We started with a nanobody of 123 residues, modelled against a cupin from Pseudomonadota.

The target's sequence: MDNISYKVLLRTDRSWDGECYDPYPSGPPELSLLRYEIPPRAVVPWHRHFAPCVGMVVSGTLHVESRSGLWRVLEAGDALPEMVETAYRGIAGDEPVVVLVFHAGVKGMPTTIFDSP

The starting binder: EVQLLESGGGEVQPGGSLRLSCAASGFTFSDYDMSWYRQAPGKQREWVSTISDEGYTNYAESVKGRFTISRDNAKNTLYLQMSSLRAEDTAVYYCATRREEVDISTGDAGYYWGQGTLVTVKP

Residues are numbered sequentially along each chain, not by an antibody scheme. The binder's CDR2 lay along the target loop from Lys107 to Met109, while CDR3 reached a hydrophobic patch around target Tyr36 and Phe114. The framework took part too, with binder Tyr37 against target Ile113 and binder Trp47 against target Phe50, Met109 and Pro110.

At each step, a replacement was made in the best design so far, which we'll call the parent. All structures and binding changes came from a computer's prediction of each variant's interface, and none was measured.

## Step 1: Asp33 to His

Binder Asp33, in CDR1, sat near the like charge of target Glu30 and was replaced with histidine. Against the parent, this variant lost on predicted affinity. Histidine could not be placed with confidence, so the contacts offered no explanation. Removing an apparent repulsion was not enough.

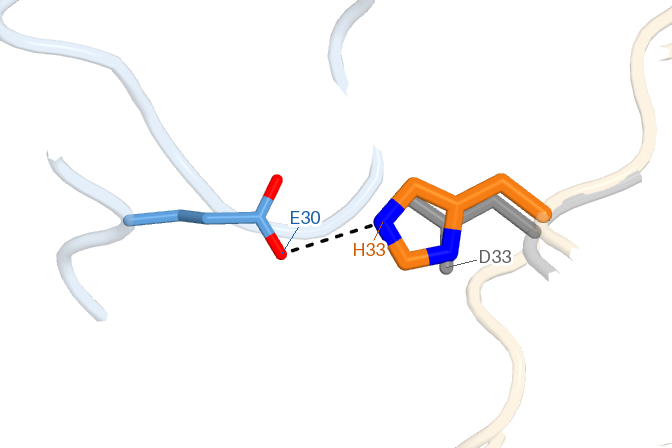
Asp33 to His beside target Glu30, with the old side chain in gray, the new one in orange and the target in blue. Only one of the repeated predictions is pictured each time, with dashes for its possible hydrogen bonds; a bond that most other predictions lack is treated as absent in the text.

## Step 2: Ala109 to Val

In CDR3, binder Ala109 only grazed target Phe114. With valine there, the predicted complex was about as tight as the parent's, and alanine stayed. Valine did rest against Phe114, but the extra contact apparently brought no net benefit.

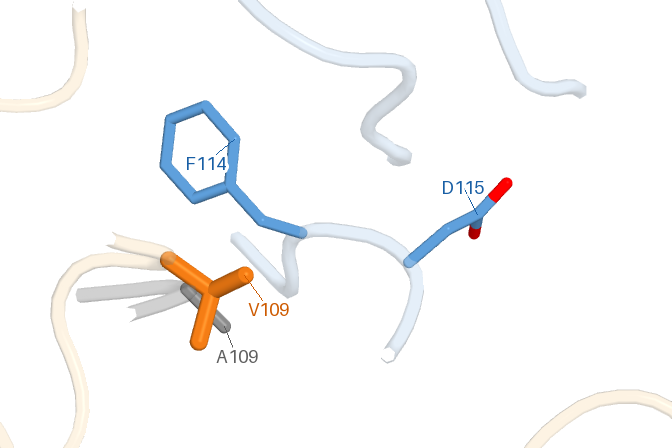
Ala109 to Val, with target Phe114 and Asp115.

## Step 3: Ile104 to Leu

Binder Ile104, also in CDR3, lay against target Tyr36, Val44, Pro45 and Phe114. The prediction for leucine here was a probable improvement, and this variant became the parent. Leucine kept all those contacts except Val44. The two side chains are the same size, so moving the branch farther from the backbone may have given a more comfortable fit.

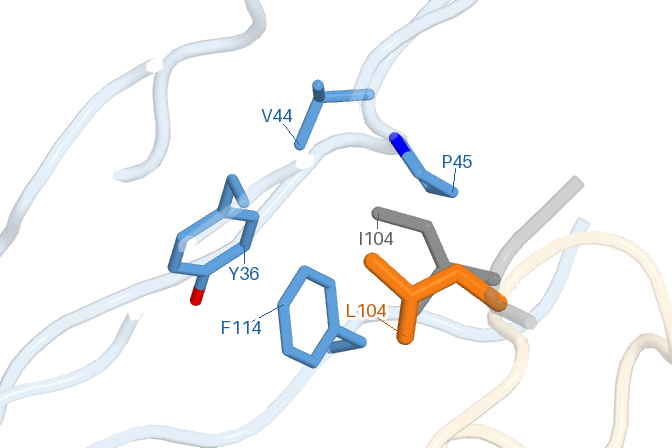
Ile104 to Leu among target Tyr36, Val44, Pro45 and Phe114.

## Step 4: Leu104 to Val

The new Leu104, touching target Tyr36, Pro45 and Phe114, was shortened to valine. This binder was predicted to underperform the parent. Valine held Tyr36 and Phe114 but lost Pro45, and binder Asn58 came off target Met109. The shorter side chain probably could not span the patch.

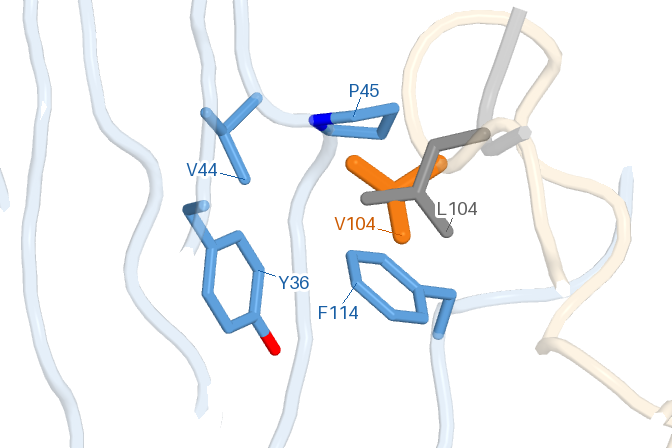
Leu104 to Val, with target Tyr36, Val44, Pro45 and Phe114.

## Step 5: Ala109 to Gly

Binder Ala109, which in this parent leaned on target Phe114, was replaced with glycine. The variant was expected to bind far more avidly than the parent, and took its place. Glycine hardly touched Phe114, while binder Gln44 gained a hydrogen bond to the backbone of target Ser116. Losing the methyl group, or gaining backbone freedom, may have let CDR3 settle better.

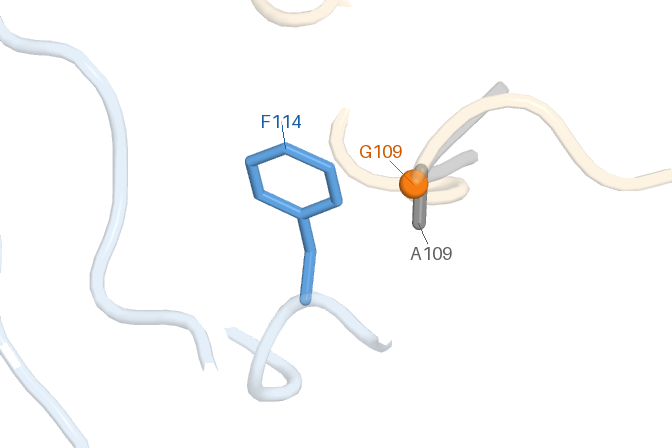
Ala109 to Gly beside target Phe114.

## Step 6: Thr50 to Val

In CDR2, binder Thr50 rested on target Gly108 and was exchanged for valine. Against the parent, the variant lost heavily on predicted affinity. No reliable pose emerged to show why. Valine has nearly threonine's shape but lacks its hydroxyl, so a polar group may matter beside the target's backbone here.

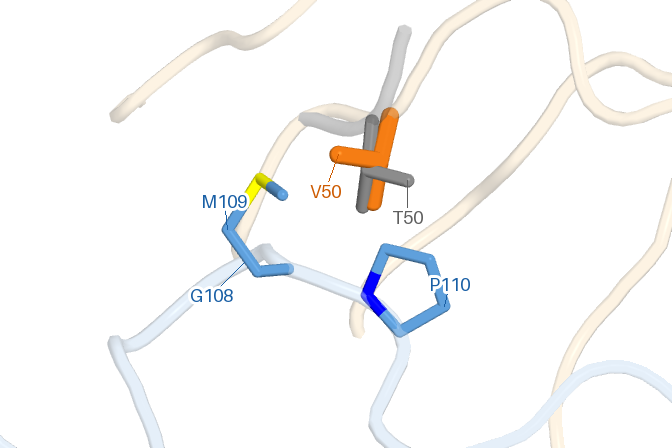
Thr50 to Val, with target Gly108, Met109 and Pro110.

## Step 7: Ser52 to Asn

Binder Ser52, in CDR2, just brushed target Gly108. With asparagine in its place, the complex was predicted to be looser than the parent's. Asparagine made only glancing contact with target Glu30, Lys107 and Gly108. Its amide may have given up some water without finding a firm partner.

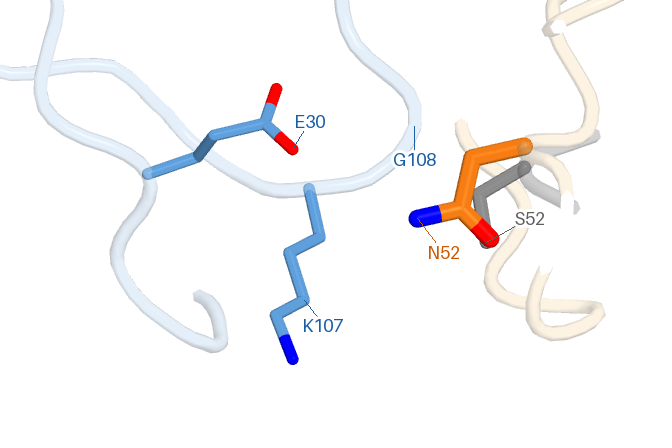
Ser52 to Asn near target Glu30, Lys107 and Gly108.

## Step 8: Leu104 to Tyr

Back in CDR3, binder Leu104, seated on target Tyr36, Pro45 and Phe114, became tyrosine. The computed verdict was a probable impairment, and a large one. Tyrosine kept Tyr36 and Phe114 but lost Pro45. Binder Tyr111 gained a hydrogen bond to the backbone of target Thr112, while binder Gln44 lost its bond to Ser116. The rigid ring probably fitted the patch poorly and shifted the binder.

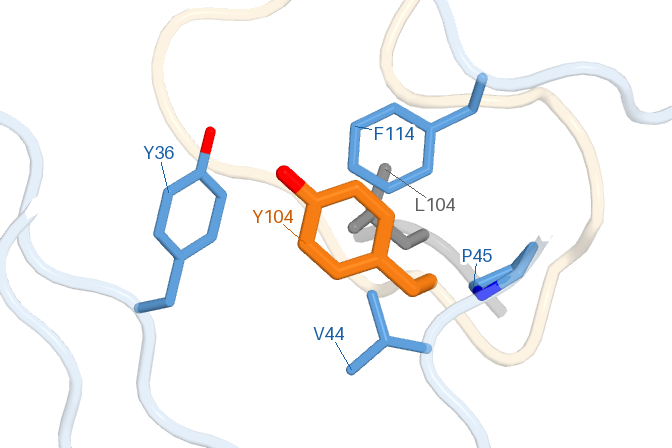
Leu104 to Tyr among target Tyr36, Val44, Pro45 and Phe114.

## Step 9: Glu54 to Trp

Binder Glu54, in CDR2, formed a salt bridge with target Lys107. The binder with tryptophan there was predicted to fall far short of the parent. The ring lay against target Pro28 and Lys107, and nearby contacts rearranged. Among other changes, binder Asp33 took up a salt bridge with Lys107, while binder Trp47, Tyr56 and Asn58 lost their packing against target Phe50, Lys107 and Gly108, respectively. Both the missing charge and the added bulk may have contributed.

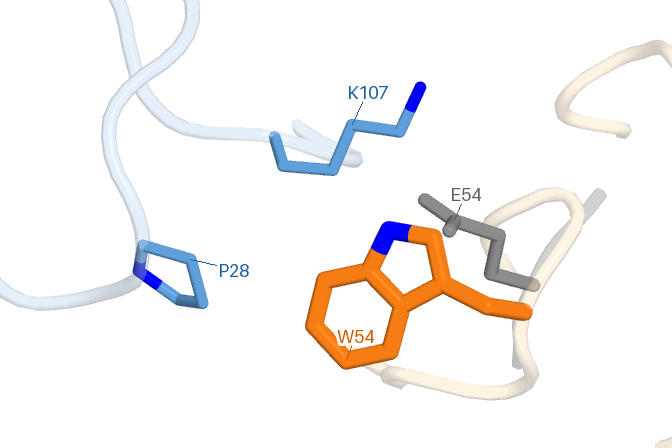
Glu54 to Trp, with target Pro28 and Lys107.

## Step 10: Glu54 to Asp

The same Glu54, paired with target Lys107, was next replaced with aspartate. This variant was expected to bind about as well as the parent, so glutamate stayed. The salt bridge survived, although binder Asn58 lost contact with target Met109. Charge seemed to matter more here than exact length.

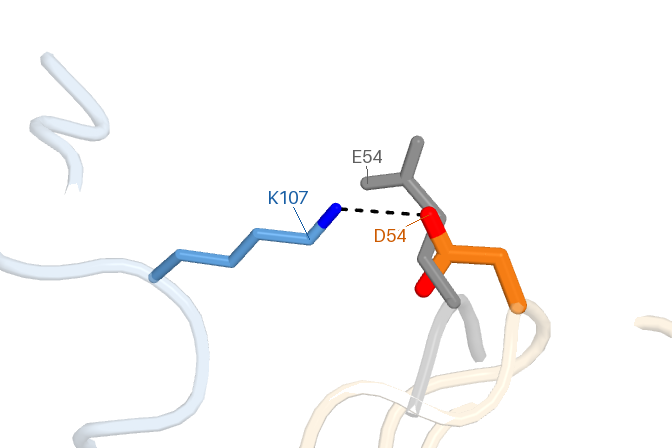
Glu54 to Asp beside target Lys107.

## Step 11: Asn58 to Tyr

Binder Asn58, in CDR2, made a hydrogen bond to the backbone of target Lys107 and nestled against Gly108 and Met109. Against the parent, a variant with tyrosine here lost by a wide margin on predicted affinity. Its pose was uncertain, but a large ring plausibly could not reproduce the small amide's close approach to the backbone.

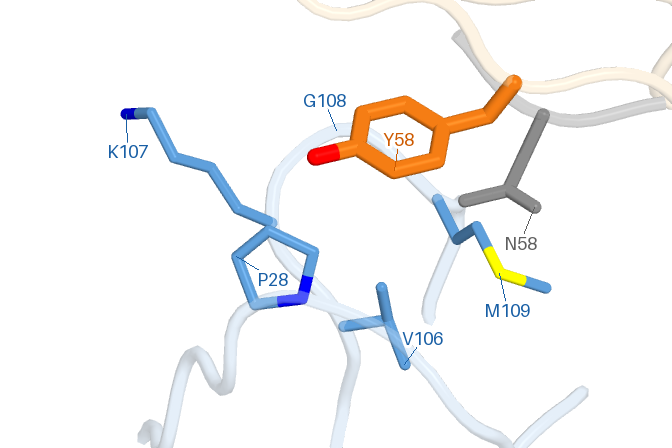
Asn58 to Tyr, with target Pro28 and Val106 through Met109.

## Step 12: Ser52 to Gln

Binder Ser52, still scarcely touching target Gly108, became glutamine. The modelled complex was likely no different in strength from the parent's, and serine was retained. Glutamine formed hydrogen bonds with target Glu30 and Lys107 and lay against Lys107 and Gly108. Elsewhere some packing was gained, but binder Gln44 lost its bond to target Ser116 and binder Asn58 left target Met109. The gains and losses may have cancelled.

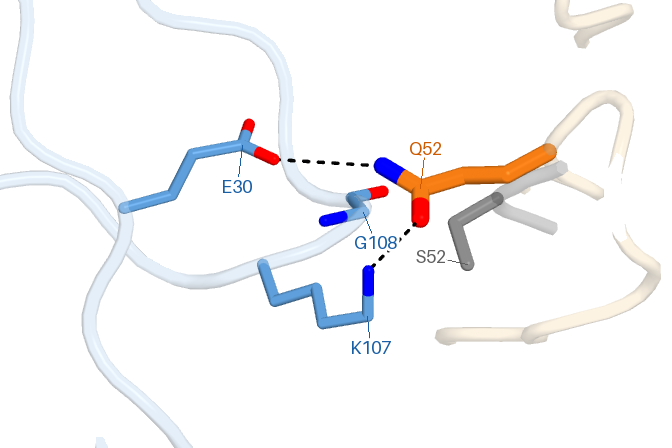
Ser52 to Gln near target Glu30, Lys107 and Gly108.

## Step 13: Asn58 to Trp

Tryptophan then replaced binder Asn58, which had held the backbone of target Lys107 and touched Gly108 and Met109. The prediction was a probable impairment of large size. The new residue had no dependable placement, so crowding against the target loop was only a plausible guess at the cause.

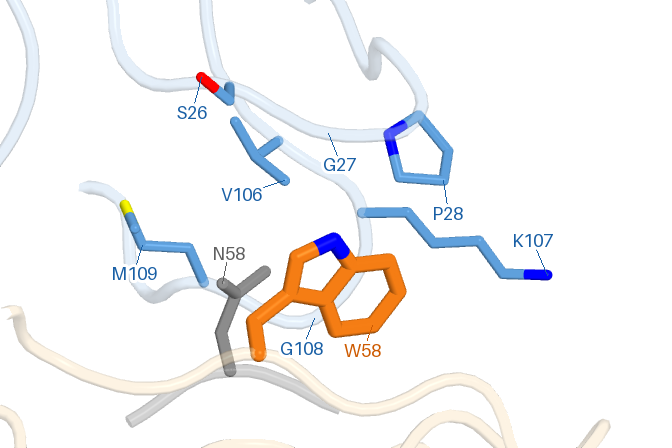
Asn58 to Trp, with target Ser26 through Pro28 and Val106 through Met109.

## Step 14: Asn58 to Phe

Binder Asn58, with the same contacts along target Lys107 to Met109, was changed to phenylalanine. This binder was computed to underperform the parent badly. Again the pose was unresolved. Three aromatic residues had now fared alike, suggesting that the site needed asparagine's compactness, its hydrogen bonding, or both.

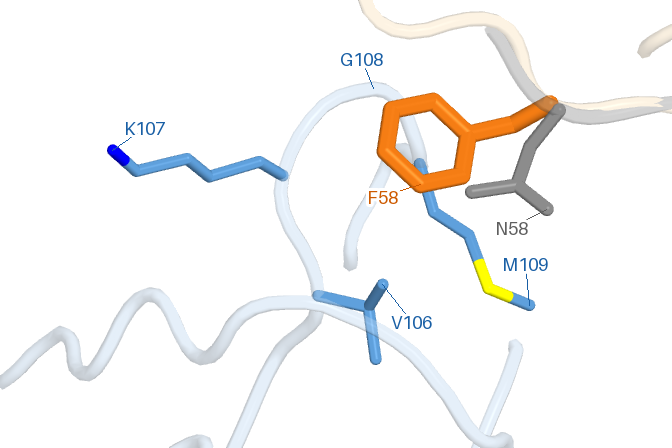
Asn58 to Phe, laid onto the parent's pose, with target Val106 through Met109.

## Step 15: Tyr111 to Asn

In CDR3, binder Tyr111 only skimmed target Pro110 and Thr112. The variant with asparagine there was expected to bind more avidly than the parent, and was carried forward. Asn111 had no consistent contact with the target, but binder Asn58 gained a hydrogen bond to the backbone of target Gly108. The benefit was probably indirect, with removal of a little-used ring letting the binder sit better elsewhere.

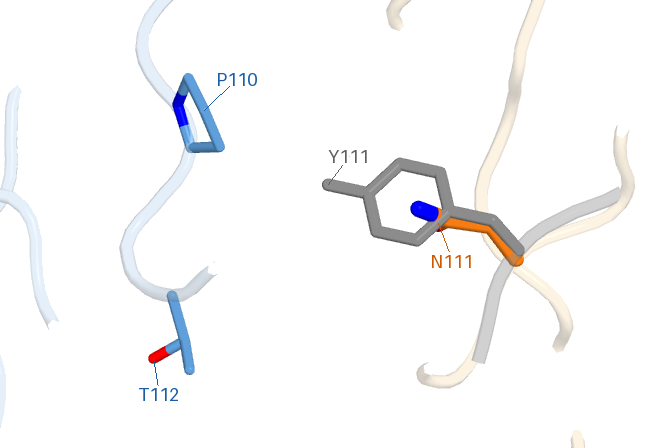
Tyr111 to Asn near target Pro110 and Thr112.

## Step 16: Thr50 to Tyr

Binder Thr50, resting on target Gly108, was replaced with tyrosine. The predicted complex was looser than the parent's. Tyrosine still met Gly108, but binder Trp47 lost target Phe50, and binder Gln44 traded its bond to target Ser116 for packing against Arg48. Making room for the ring may have displaced the framework.

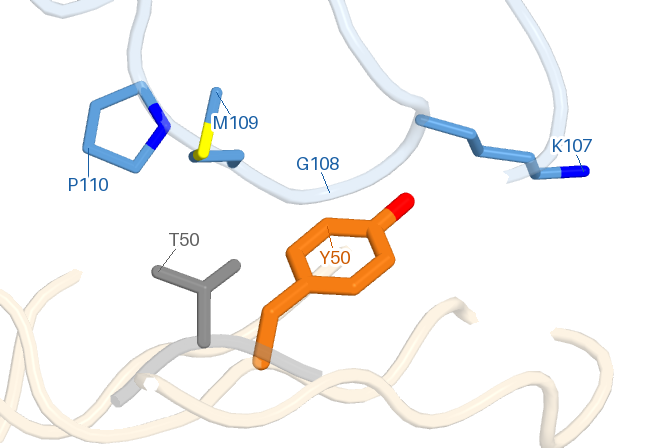
Thr50 to Tyr, with target Lys107 through Pro110.

## Step 17: Gly109 to Ile

Binder Gly109, in faint contact with target Phe114, became isoleucine. The variant was expected to bind far less avidly than the parent. Isoleucine pressed against target Pro45 and Phe114, and binder Leu104 reached target Val44. Those added contacts probably could not make up for the space or flexibility that glycine had provided.

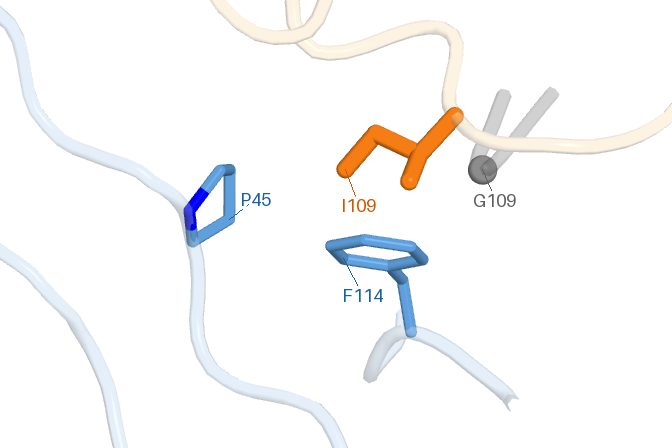
Gly109 to Ile beside target Pro45 and Phe114.

## What this target wants

The best design carried three replacements, Ile104 to Leu, Ala109 to Gly and Tyr111 to Asn. It was predicted to bind far better than the start, and its interface was modelled with confidence.

Its sequence: EVQLLESGGGEVQPGGSLRLSCAASGFTFSDYDMSWYRQAPGKQREWVSTISDEGYTNYAESVKGRFTISRDNAKNTLYLQMSSLRAEDTAVYYCATRREEVDLSTGDGGNYWGQGTLVTVKP

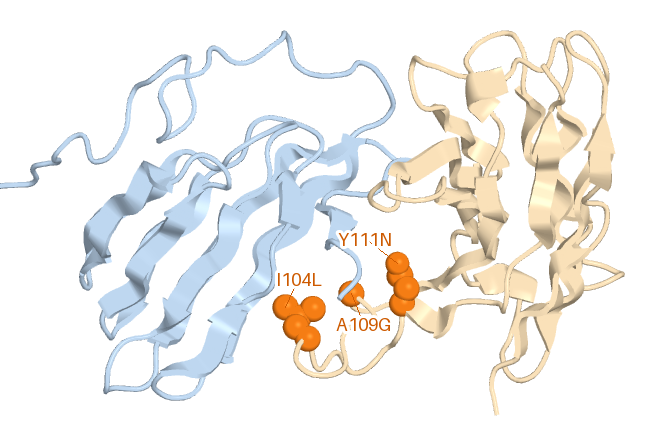
The whole final complex, with the target in pale blue, the binder in pale orange and the side chains that differ from the start as orange spheres.

Along the target loop from Lys107 to Met109, the predictions favored compact, polar binder residues: threonine at 50, and asparagine at 58 to bond with the backbone. They also favored an acid of either length at 54, opposite target Lys107. At 52, serine and glutamine did about equally well, and asparagine worse.

On the target patch of Tyr36, Pro45 and Phe114, they favored leucine at binder position 104, with glycine at 109 and the smaller asparagine at 111 keeping largely out of the way. Binder Tyr37, Gln44, Trp47 and Tyr56 also carried the interface, though no alternatives were tried there.

The predictions argued against aromatic rings at binder positions 50, 54, 58 and 104, valine at 50 or 104, histidine at 33, and filling the space at 109. Extra contacts alone were a poor guide, and two of the three retained replacements made a side chain smaller.